Target, methylated-DNA--[protein]-cysteine S-methyltransferase: MAEQHPQFFSYVYRLVSQVPKGKVVTYGQVAALLGAPRAARAVGTALRYLPPPLSRSVPWQRVINSSGGISIRGDVFRVDEQRLVLENEGIEFSRSGKVDLKKYQWTGPKQKIKTPRWAEW

Starting antibody Fv: VH: QVQLVESGGGVVQPGRSLRLSCAASGFTSRFSRSHWVRQAPGKGLEWVAVISSASSTTYSVDSVKGRFTISRDNSKNTLFLQMNSLRAEDTAVYYCAKSDFMGLHHDDLDVWGQGTTVTVSS VL: QSVLTQPPSVSAAPGQKVTISCSGSSSKDDGNTLSWYQQLPGTAPKLLIYDIMYRESGIPDRFSGSKSGTSTTLGITGLQTGDEADYYCGTWDYDKNYFVFGGGTKLTVL

Predicted structure:
Amino acid sequence: MAEQHPQFFSYVYRLVSQVPKGKVVTYGQVAALLGAPRAARAVGTALRYLPPPLSRSVPWQRVINSSGGISIRGDVFRVDEQRLVLENEGIEFSRSGKVDLKKYQWTGPKQKIKTPRWAEW
Amino acid sequence: QVQLVESGGGVVQPGRSLRLSCAASGFTSRFSRSHWVRQAPGKGLEWVAVISSASSTTYSVDSVKGRFTISRDNSKNTLFLQMNSLRAEDTAVYYCAKSDFMGLHHDDLDVWGQGTTVTVSS
Amino acid sequence: QSVLTQPPSVSAAPGQKVTISCSGSSSKDDGNTLSWYQQLPGTAPKLLIYDIMYRESGIPDRFSGSKSGTSTTLGITGLQTGDEADYYCGTWDYDKNYFVFGGGTKLTVL
Repeated sequence: MAEQHPQFFSYVYRLVSQVPKGKVVTYGQVAALLGAPRAARAVGTALRYLPPPLSRSVPWQRVINSSGGISIRGDVFRVDEQRLVLENEGIEFSRSGKVDLKKYQWTGPKQKIKTPRWAEW
Repeated sequence: QVQLVESGGGVVQPGRSLRLSCAASGFTSRFSRSHWVRQAPGKGLEWVAVISSASSTTYSVDSVKGRFTISRDNSKNTLFLQMNSLRAEDTAVYYCAKSDFMGLHHDDLDVWGQGTTVTVSS
Repeated sequence: QSVLTQPPSVSAAPGQKVTISCSGSSSKDDGNTLSWYQQLPGTAPKLLIYDIMYRESGIPDRFSGSKSGTSTTLGITGLQTGDEADYYCGTWDYDKNYFVFGGGTKLTVL
């Protein structure tokens, strides 16, 4: 399983670091770009365990759910904080708290990231 | 470089009110959470209240709920604690502190003020 | 509800080492949320260790943090008289949405 591979989290962080200011990605999109399209939950887990030295350099705020909304994972302050950071980056939220993915979703890296074969784990 | 300075402490009788202020100077992240922490004479640290960076969410310790209100004026970089119906057990040094916005997994109090003293006595 | 328990005091001679335990962290064993604070006599607390084991800027490497199960430990080696202070662990309680401190440990350097 990709989520059990010792390097999976580091690949999540490398990919997310390429998302430009003013753009967003979904959890499922990150998983698919890493060659593990069914591992969207593991992407969320990787961001939940983002090591403190990386928390200011990896733009974790740019990862949202497939509806364009901010996922709450047991920290109610997170919704407000993530929205504020994204608004400061120029992203607009609707009255229902959603981002227009047609406008803001990143198309992916110019060069694909080479990953291990996750299925062998 | 970030400095937090509390003010508004004093000596008051039980049942009275005080309003504490915490002015931030230097480079402050508007994405940080702001806290009040108190310390009764000879006692340990007690967390009192927090306000989110967007000022939309607050929590406080049960012993002060309904009596203390935390608020923030982001245009002036100022944190407040409105303390009503003060009791003798509220006597303490009150510190403001901030927790830097560091990610999904941790929260710490990385900048502290020097404190302002509140004494509630009859 | 989680309660953080620390020994009330520890002591050792200059140059020795001590550890200070903090037990009963949050309900999640996967948390990296516990921090350590030093309060020198007559001063405000300051952050020493964040997220269990990471030293704040300017903190010497003789201060360290570690975790085993639900217990977290602050280690201090090469004790100096200037290390005499109260030490607190602290964590965010995700179930209750508040911050909690341990009761504090007074370190005496004899």

The target site is mostly helical and includes Leu47 to Pro53, Ser55, Arg56, Trp60 and much of the stretch from Gly74 to Asn88. Numbering is sequential along each chain. All structures and binding effects here are computed rather than measured. Each design is compared with its parent sequence, the best so far.

## Design 1: CDR-H3

Does heavy-chain L104E/H105Y improve predicted binding? No, it is a regression. An acid replaces a hydrophobic leucine, and a larger ring replaces histidine. Neither this design nor the start can be placed reliably on the target, so contacts cannot explain the result. The parent sequence stays.

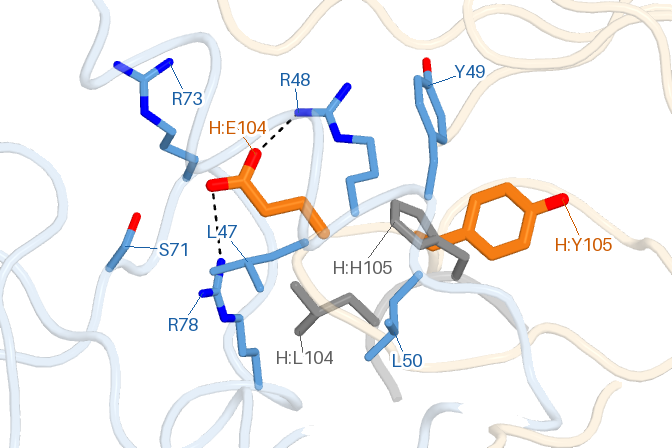
Heavy-chain L104E/H105Y with target Arg48, Tyr49 and Arg78; old side chains are gray, new ones orange and target residues blue. In every panel, a dashed line is a polar contact in that particular model; some don't hold up in repeat predictions, and the text doesn't count them.

## Design 2: CDR-H3 and CDR-L2

Could heavy-chain H105R with light-chain E56P give a tighter hold? Yes, a tighter hold is predicted. A credible pose emerges, with heavy-chain Arg105 lying against target Arg48 and Tyr49. Light-chain Pro56 makes no consistent contact, which suggests the long arginine side chain matters more, though neither substitution is tested alone. Both carry forward.

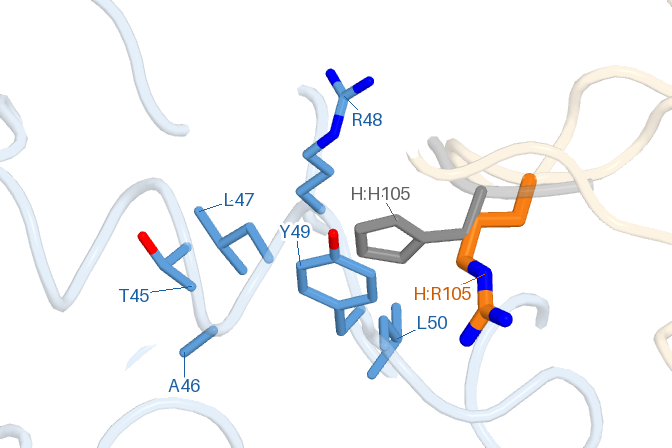
Heavy-chain H105R with target Leu47, Arg48 and Tyr49.

## Design 3: CDR-H1 and CDR-H2

Following heavy-chain F31Y/R33Y/V50T, how does the binder compare with its parent sequence? It is predicted to bind far worse and is discarded. In the parent heavy chain, Phe31 rests on target Leu84, Val85 and Asn88, Arg33 forms salt bridges with target Asp75 and Glu81, and Val50 meets target Phe77. The substitutions remove the positive charge and add hydroxyls at two hydrophobic contacts. Any of these could contribute, and no reliable pose remains.

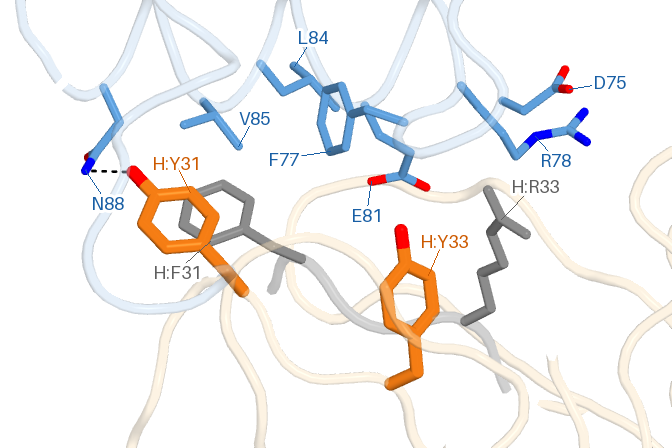
Heavy-chain F31Y/R33Y with target Asp75, Glu81, Leu84 and Val85.

## Design 4: CDR-H2

Against the parent sequence, has heavy-chain S52W improved binding? No, predicted binding has declined. The small heavy-chain Ser52 fits against target Phe77, where tryptophan probably lacks room, although the new pose is too uncertain to show a clash. Serine stays.

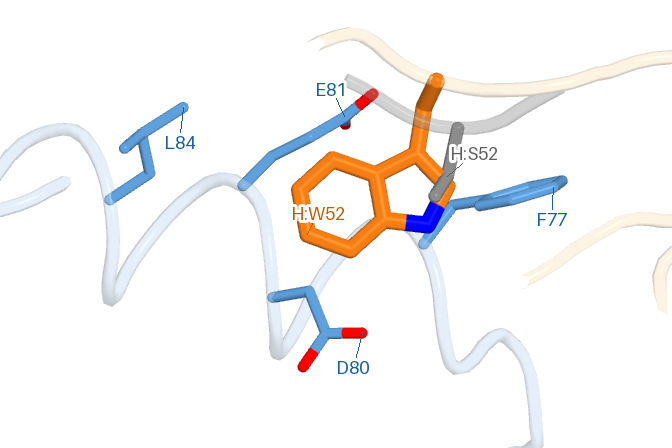
Heavy-chain S52W with target Phe77, Asp80 and Glu81.

## Design 5: CDR-H1 and CDR-H3

Does heavy-chain S34M/F101Y/H106A leave binding intact? Yes, predicted binding is essentially untouched. Heavy-chain positions 34 and 106 have no lasting target contact before or after, and either ring at 101 meets target Glu81. Heavy-chain Arg105 trades packing against target Arg48 for a hydrogen bond to its backbone. The substitutions are not kept.

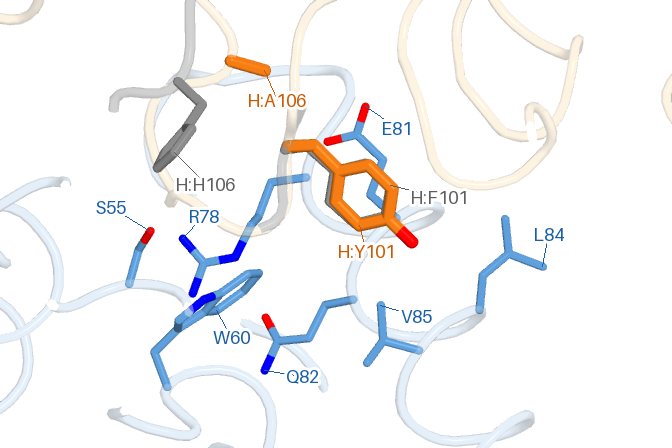
Heavy-chain F101Y/H106A with target Trp60, Arg78 and Glu81.

## Design 6: CDR-H1

Does heavy-chain R30K/F31L represent an improvement? No, modelled binding is neither better nor worse. Heavy-chain Arg30 hydrogen-bonds to target Asn88, whereas lysine only grazes target Leu84. Heavy-chain Leu31 also loses Asn88 but still covers target Leu84 and Val85, suggesting that hydrophobic cover matters more here. The parent sequence stands.

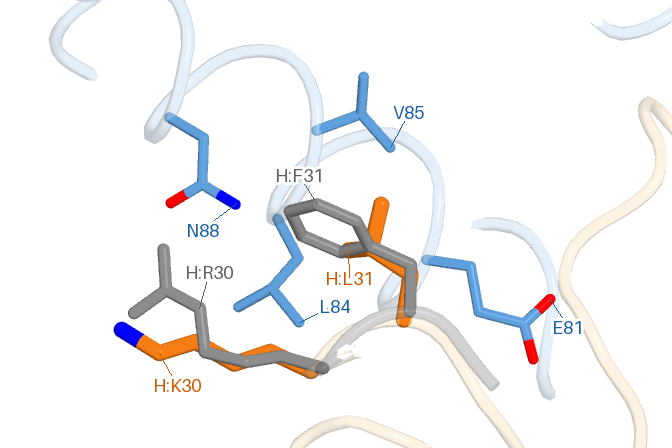
Heavy-chain R30K/F31L with target Leu84, Val85 and Asn88.

## Design 7: CDR-H3 and CDR-L1

Could heavy-chain D100Y with light-chain G31V tighten the hold? No, the predicted hold stays similar. Heavy-chain Asp100 only brushes target Arg56, and tyrosine finds no steady partner. Light-chain Val31 reaches target Arg48, which glycine does not, but the pair brings no net benefit and is dropped.

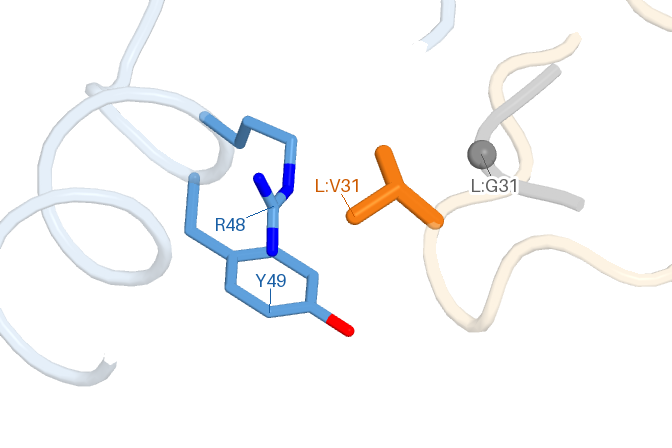
Light-chain G31V with target Arg48 and Tyr49.

## Design 8: CDR-H1 and CDR-L2

Following heavy-chain F31S with light-chain Y54I, how does the binder compare? It is expected to bind worse than the parent sequence. Two rings disappear: heavy-chain Phe31 from target Leu84, Val85 and Asn88, and light-chain Tyr54 from target Pro52 and Pro53. Aromatic faces suit aliphatic side chains and proline rings, so either loss could matter. The pose becomes uncertain, and neither substitution is kept.

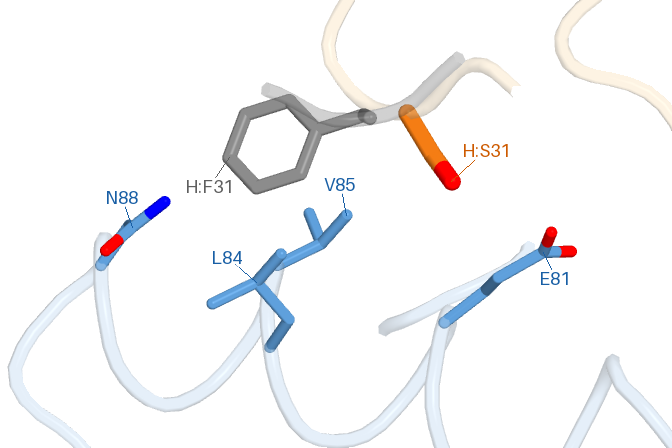
Heavy-chain F31S with target Leu84, Val85 and Asn88.

## Design 9: CDR-H1 and CDR-H2

Has heavy-chain R33L/V50I improved on the parent sequence? No, computed binding has declined, and the design is set aside without a dependable pose. Leucine cannot replace the salt bridges from heavy-chain Arg33 to target Asp75 and Glu81. That explanation also fits design 3, but both designs alter heavy-chain Val50, and isoleucine might crowd target Phe77.

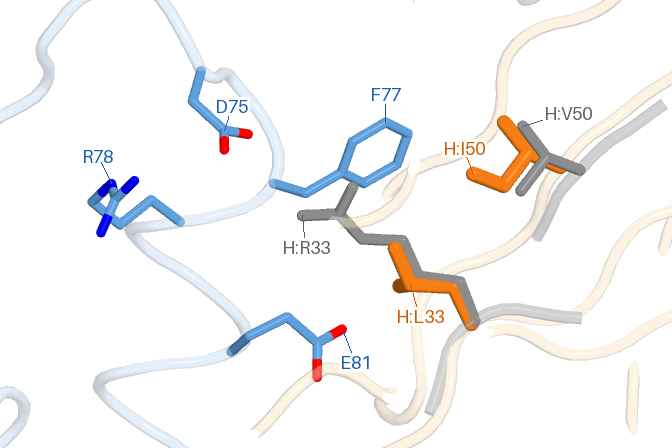
Heavy-chain R33L/V50I with target Asp75, Phe77 and Glu81.

## Design 10: CDR-H3 and CDR-L3

Does heavy-chain L104P with light-chain Y94L leave binding intact? Yes, and it improves predicted binding. Heavy-chain Pro104 keeps leucine's contacts with target Leu47, Arg48 and Trp60 while exchanging Arg78 for Leu50. Proline may stiffen the loop against this largely hydrophobic patch. Light-chain Leu94 touches target Asp75, as tyrosine does. Both carry forward, their separate contributions unknown.

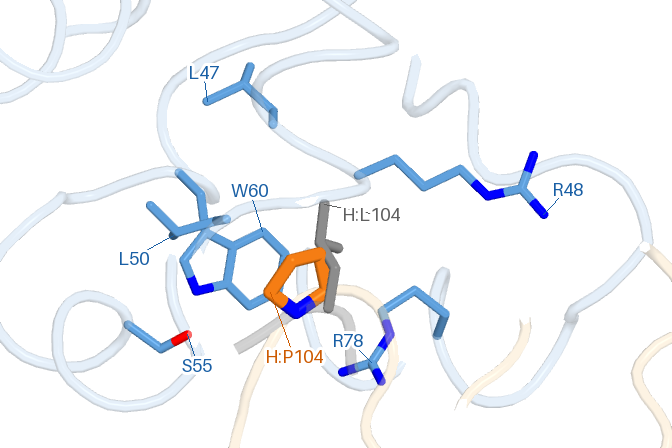
Heavy-chain L104P with target Leu47, Arg48, Leu50 and Trp60.

## Design 11: CDR-H2

Is heavy-chain A54S an improvement in binding? Yes, an improvement is predicted. Alanine has no steady contact, whereas serine makes side-chain and backbone hydrogen bonds to target Asp80. Elsewhere in the heavy chain, Ser53 gains a backbone bond to that aspartate, Ser56 loses its bond to it, and Arg105 stops packing against target Arg48. Pairing the new hydroxyl with a carboxylate probably helps outweigh those losses. The substitution is kept.

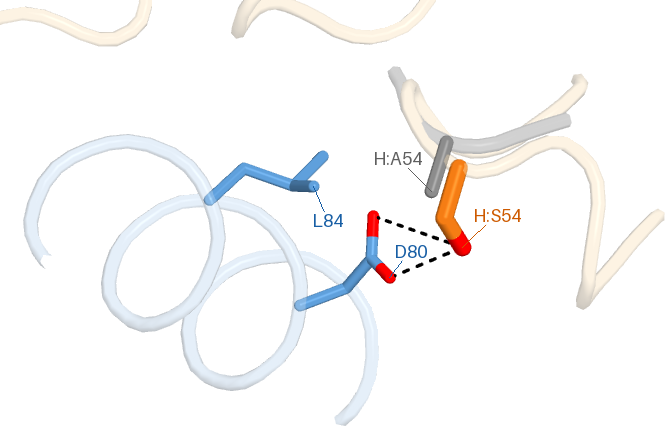
Heavy-chain A54S with target Asp80 and Leu84.

## Design 12: CDR-H1 and CDR-H3

Could heavy-chain S32Y/R105E give a tighter hold? No, a much looser hold is predicted, and the parent sequence stays. Heavy-chain Arg105 hydrogen-bonds to the backbone of target Arg48. Glutamate cannot donate such a bond and only skims target Arg48 and Arg78, despite their opposite charge. Heavy-chain Tyr32 loses serine's faint contact with target Glu81. Backbone bonds to target Asp80 and Glu81 also vanish, suggesting a wider shift that new contacts with target Val76 and Val85 do not offset.

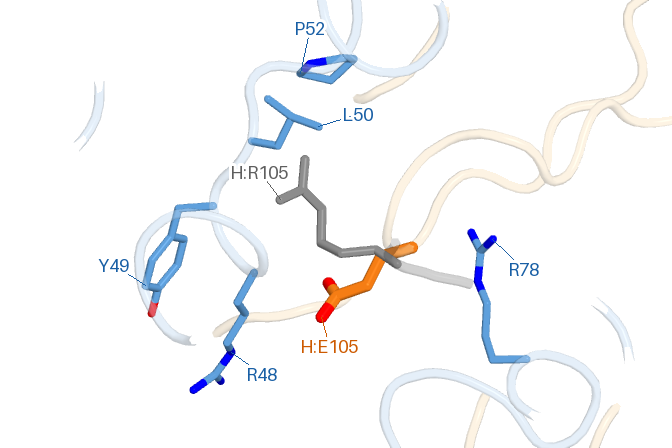
Heavy-chain R105E with target Arg48, Tyr49 and Arg78.

## Design 13: CDR-H2

Following heavy-chain S52T/S53T, how does the binder compare? It is predicted to bind worse than the parent sequence, which is retained. Heavy-chain Thr52 still meets target Phe77, but heavy-chain positions 53 and 54 lose their hydrogen bonds to target Asp80, and heavy-chain Arg33 loses its backbone bond to target Glu81. Target Val76 again gains contacts. The branched threonines may displace the loop.

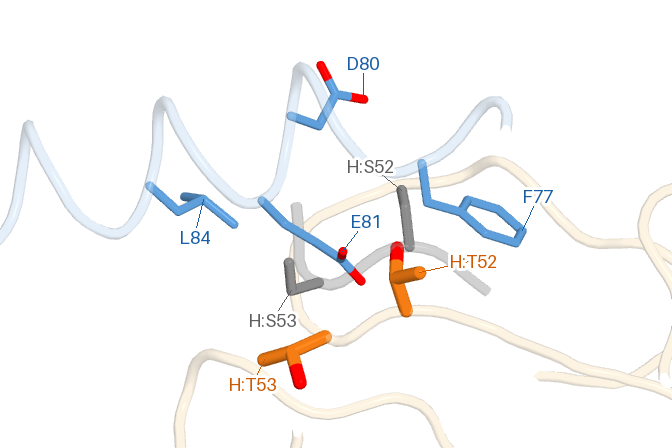
Heavy-chain S52T/S53T with target Phe77, Asp80 and Glu81.

## Design 14: CDR-H2 and CDR-H3

Has heavy-chain S53A/M102L/G103S improved on the parent sequence? Yes, predicted binding has improved, and all three are kept. Heavy-chain Ala53 retains only the backbone bond to target Asp80. Heavy-chain positions 102 and 103 give up backbone bonds to target Trp60 and Arg78; the leucine now lies against target Glu81, and the serine grazes target Ser55 and Trp60. Heavy-chain Phe101 and Arg105 gain packing against target Arg56 and Arg48, respectively. The loop may settle better, but the contacts do not clearly explain the gain.

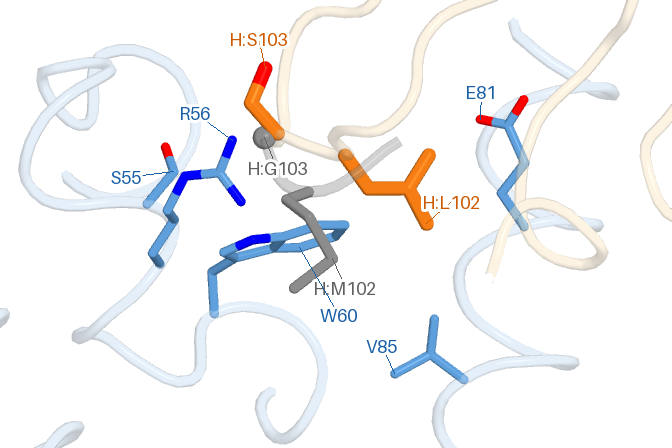
Heavy-chain M102L/G103S with target Ser55, Trp60 and Glu81.

## The resulting binder

Design 14 is the best overall, with far better predicted binding than the start. It carries heavy-chain S53A/A54S/M102L/G103S/L104P/H105R and light-chain E56P/Y94L.

Final sequence: VH: QVQLVESGGGVVQPGRSLRLSCAASGFTSRFSRSHWVRQAPGKGLEWVAVISASSSTTYSVDSVKGRFTISRDNSKNTLFLQMNSLRAEDTAVYYCAKSDFLSPRHDDLDVWGQGTTVTVSS VL: QSVLTQPPSVSAAPGQKVTISCSGSSSKDDGNTLSWYQQLPGTAPKLLIYDIMYRPSGIPDRFSGSKSGTSTTLGITGLQTGDEADYYCGTWDLDKNYFVFGGGTKLTVL

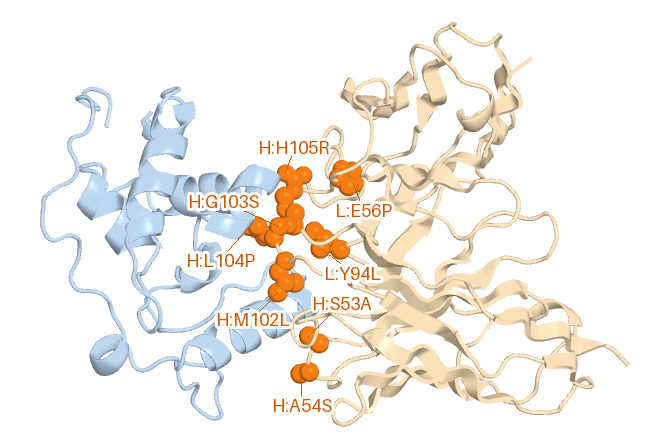
The final complex, with the target pale blue, the binder pale orange and side chains that differ from the start as orange spheres.

What does this target want? In the heavy chain, the predictions favor a hydrophobic residue at 31 for target Leu84 and Val85, arginine at 33 for target Asp75 and Glu81, and small Val50 and Ser52 beside target Phe77. They also favor serine at 54 for target Asp80, the only gain isolated to one substitution, proline at 104 for the patch around target Trp60, and arginine at 105 for target Arg48 and Tyr49. In the light chain, they support keeping aromatic Tyr54 against target Pro52 and Pro53.

They argue against polar replacements at heavy-chain 31, losing the charge at 33, bulk or branching at 52 and 53, and an acid at 105, though most of these warnings come from combined substitutions.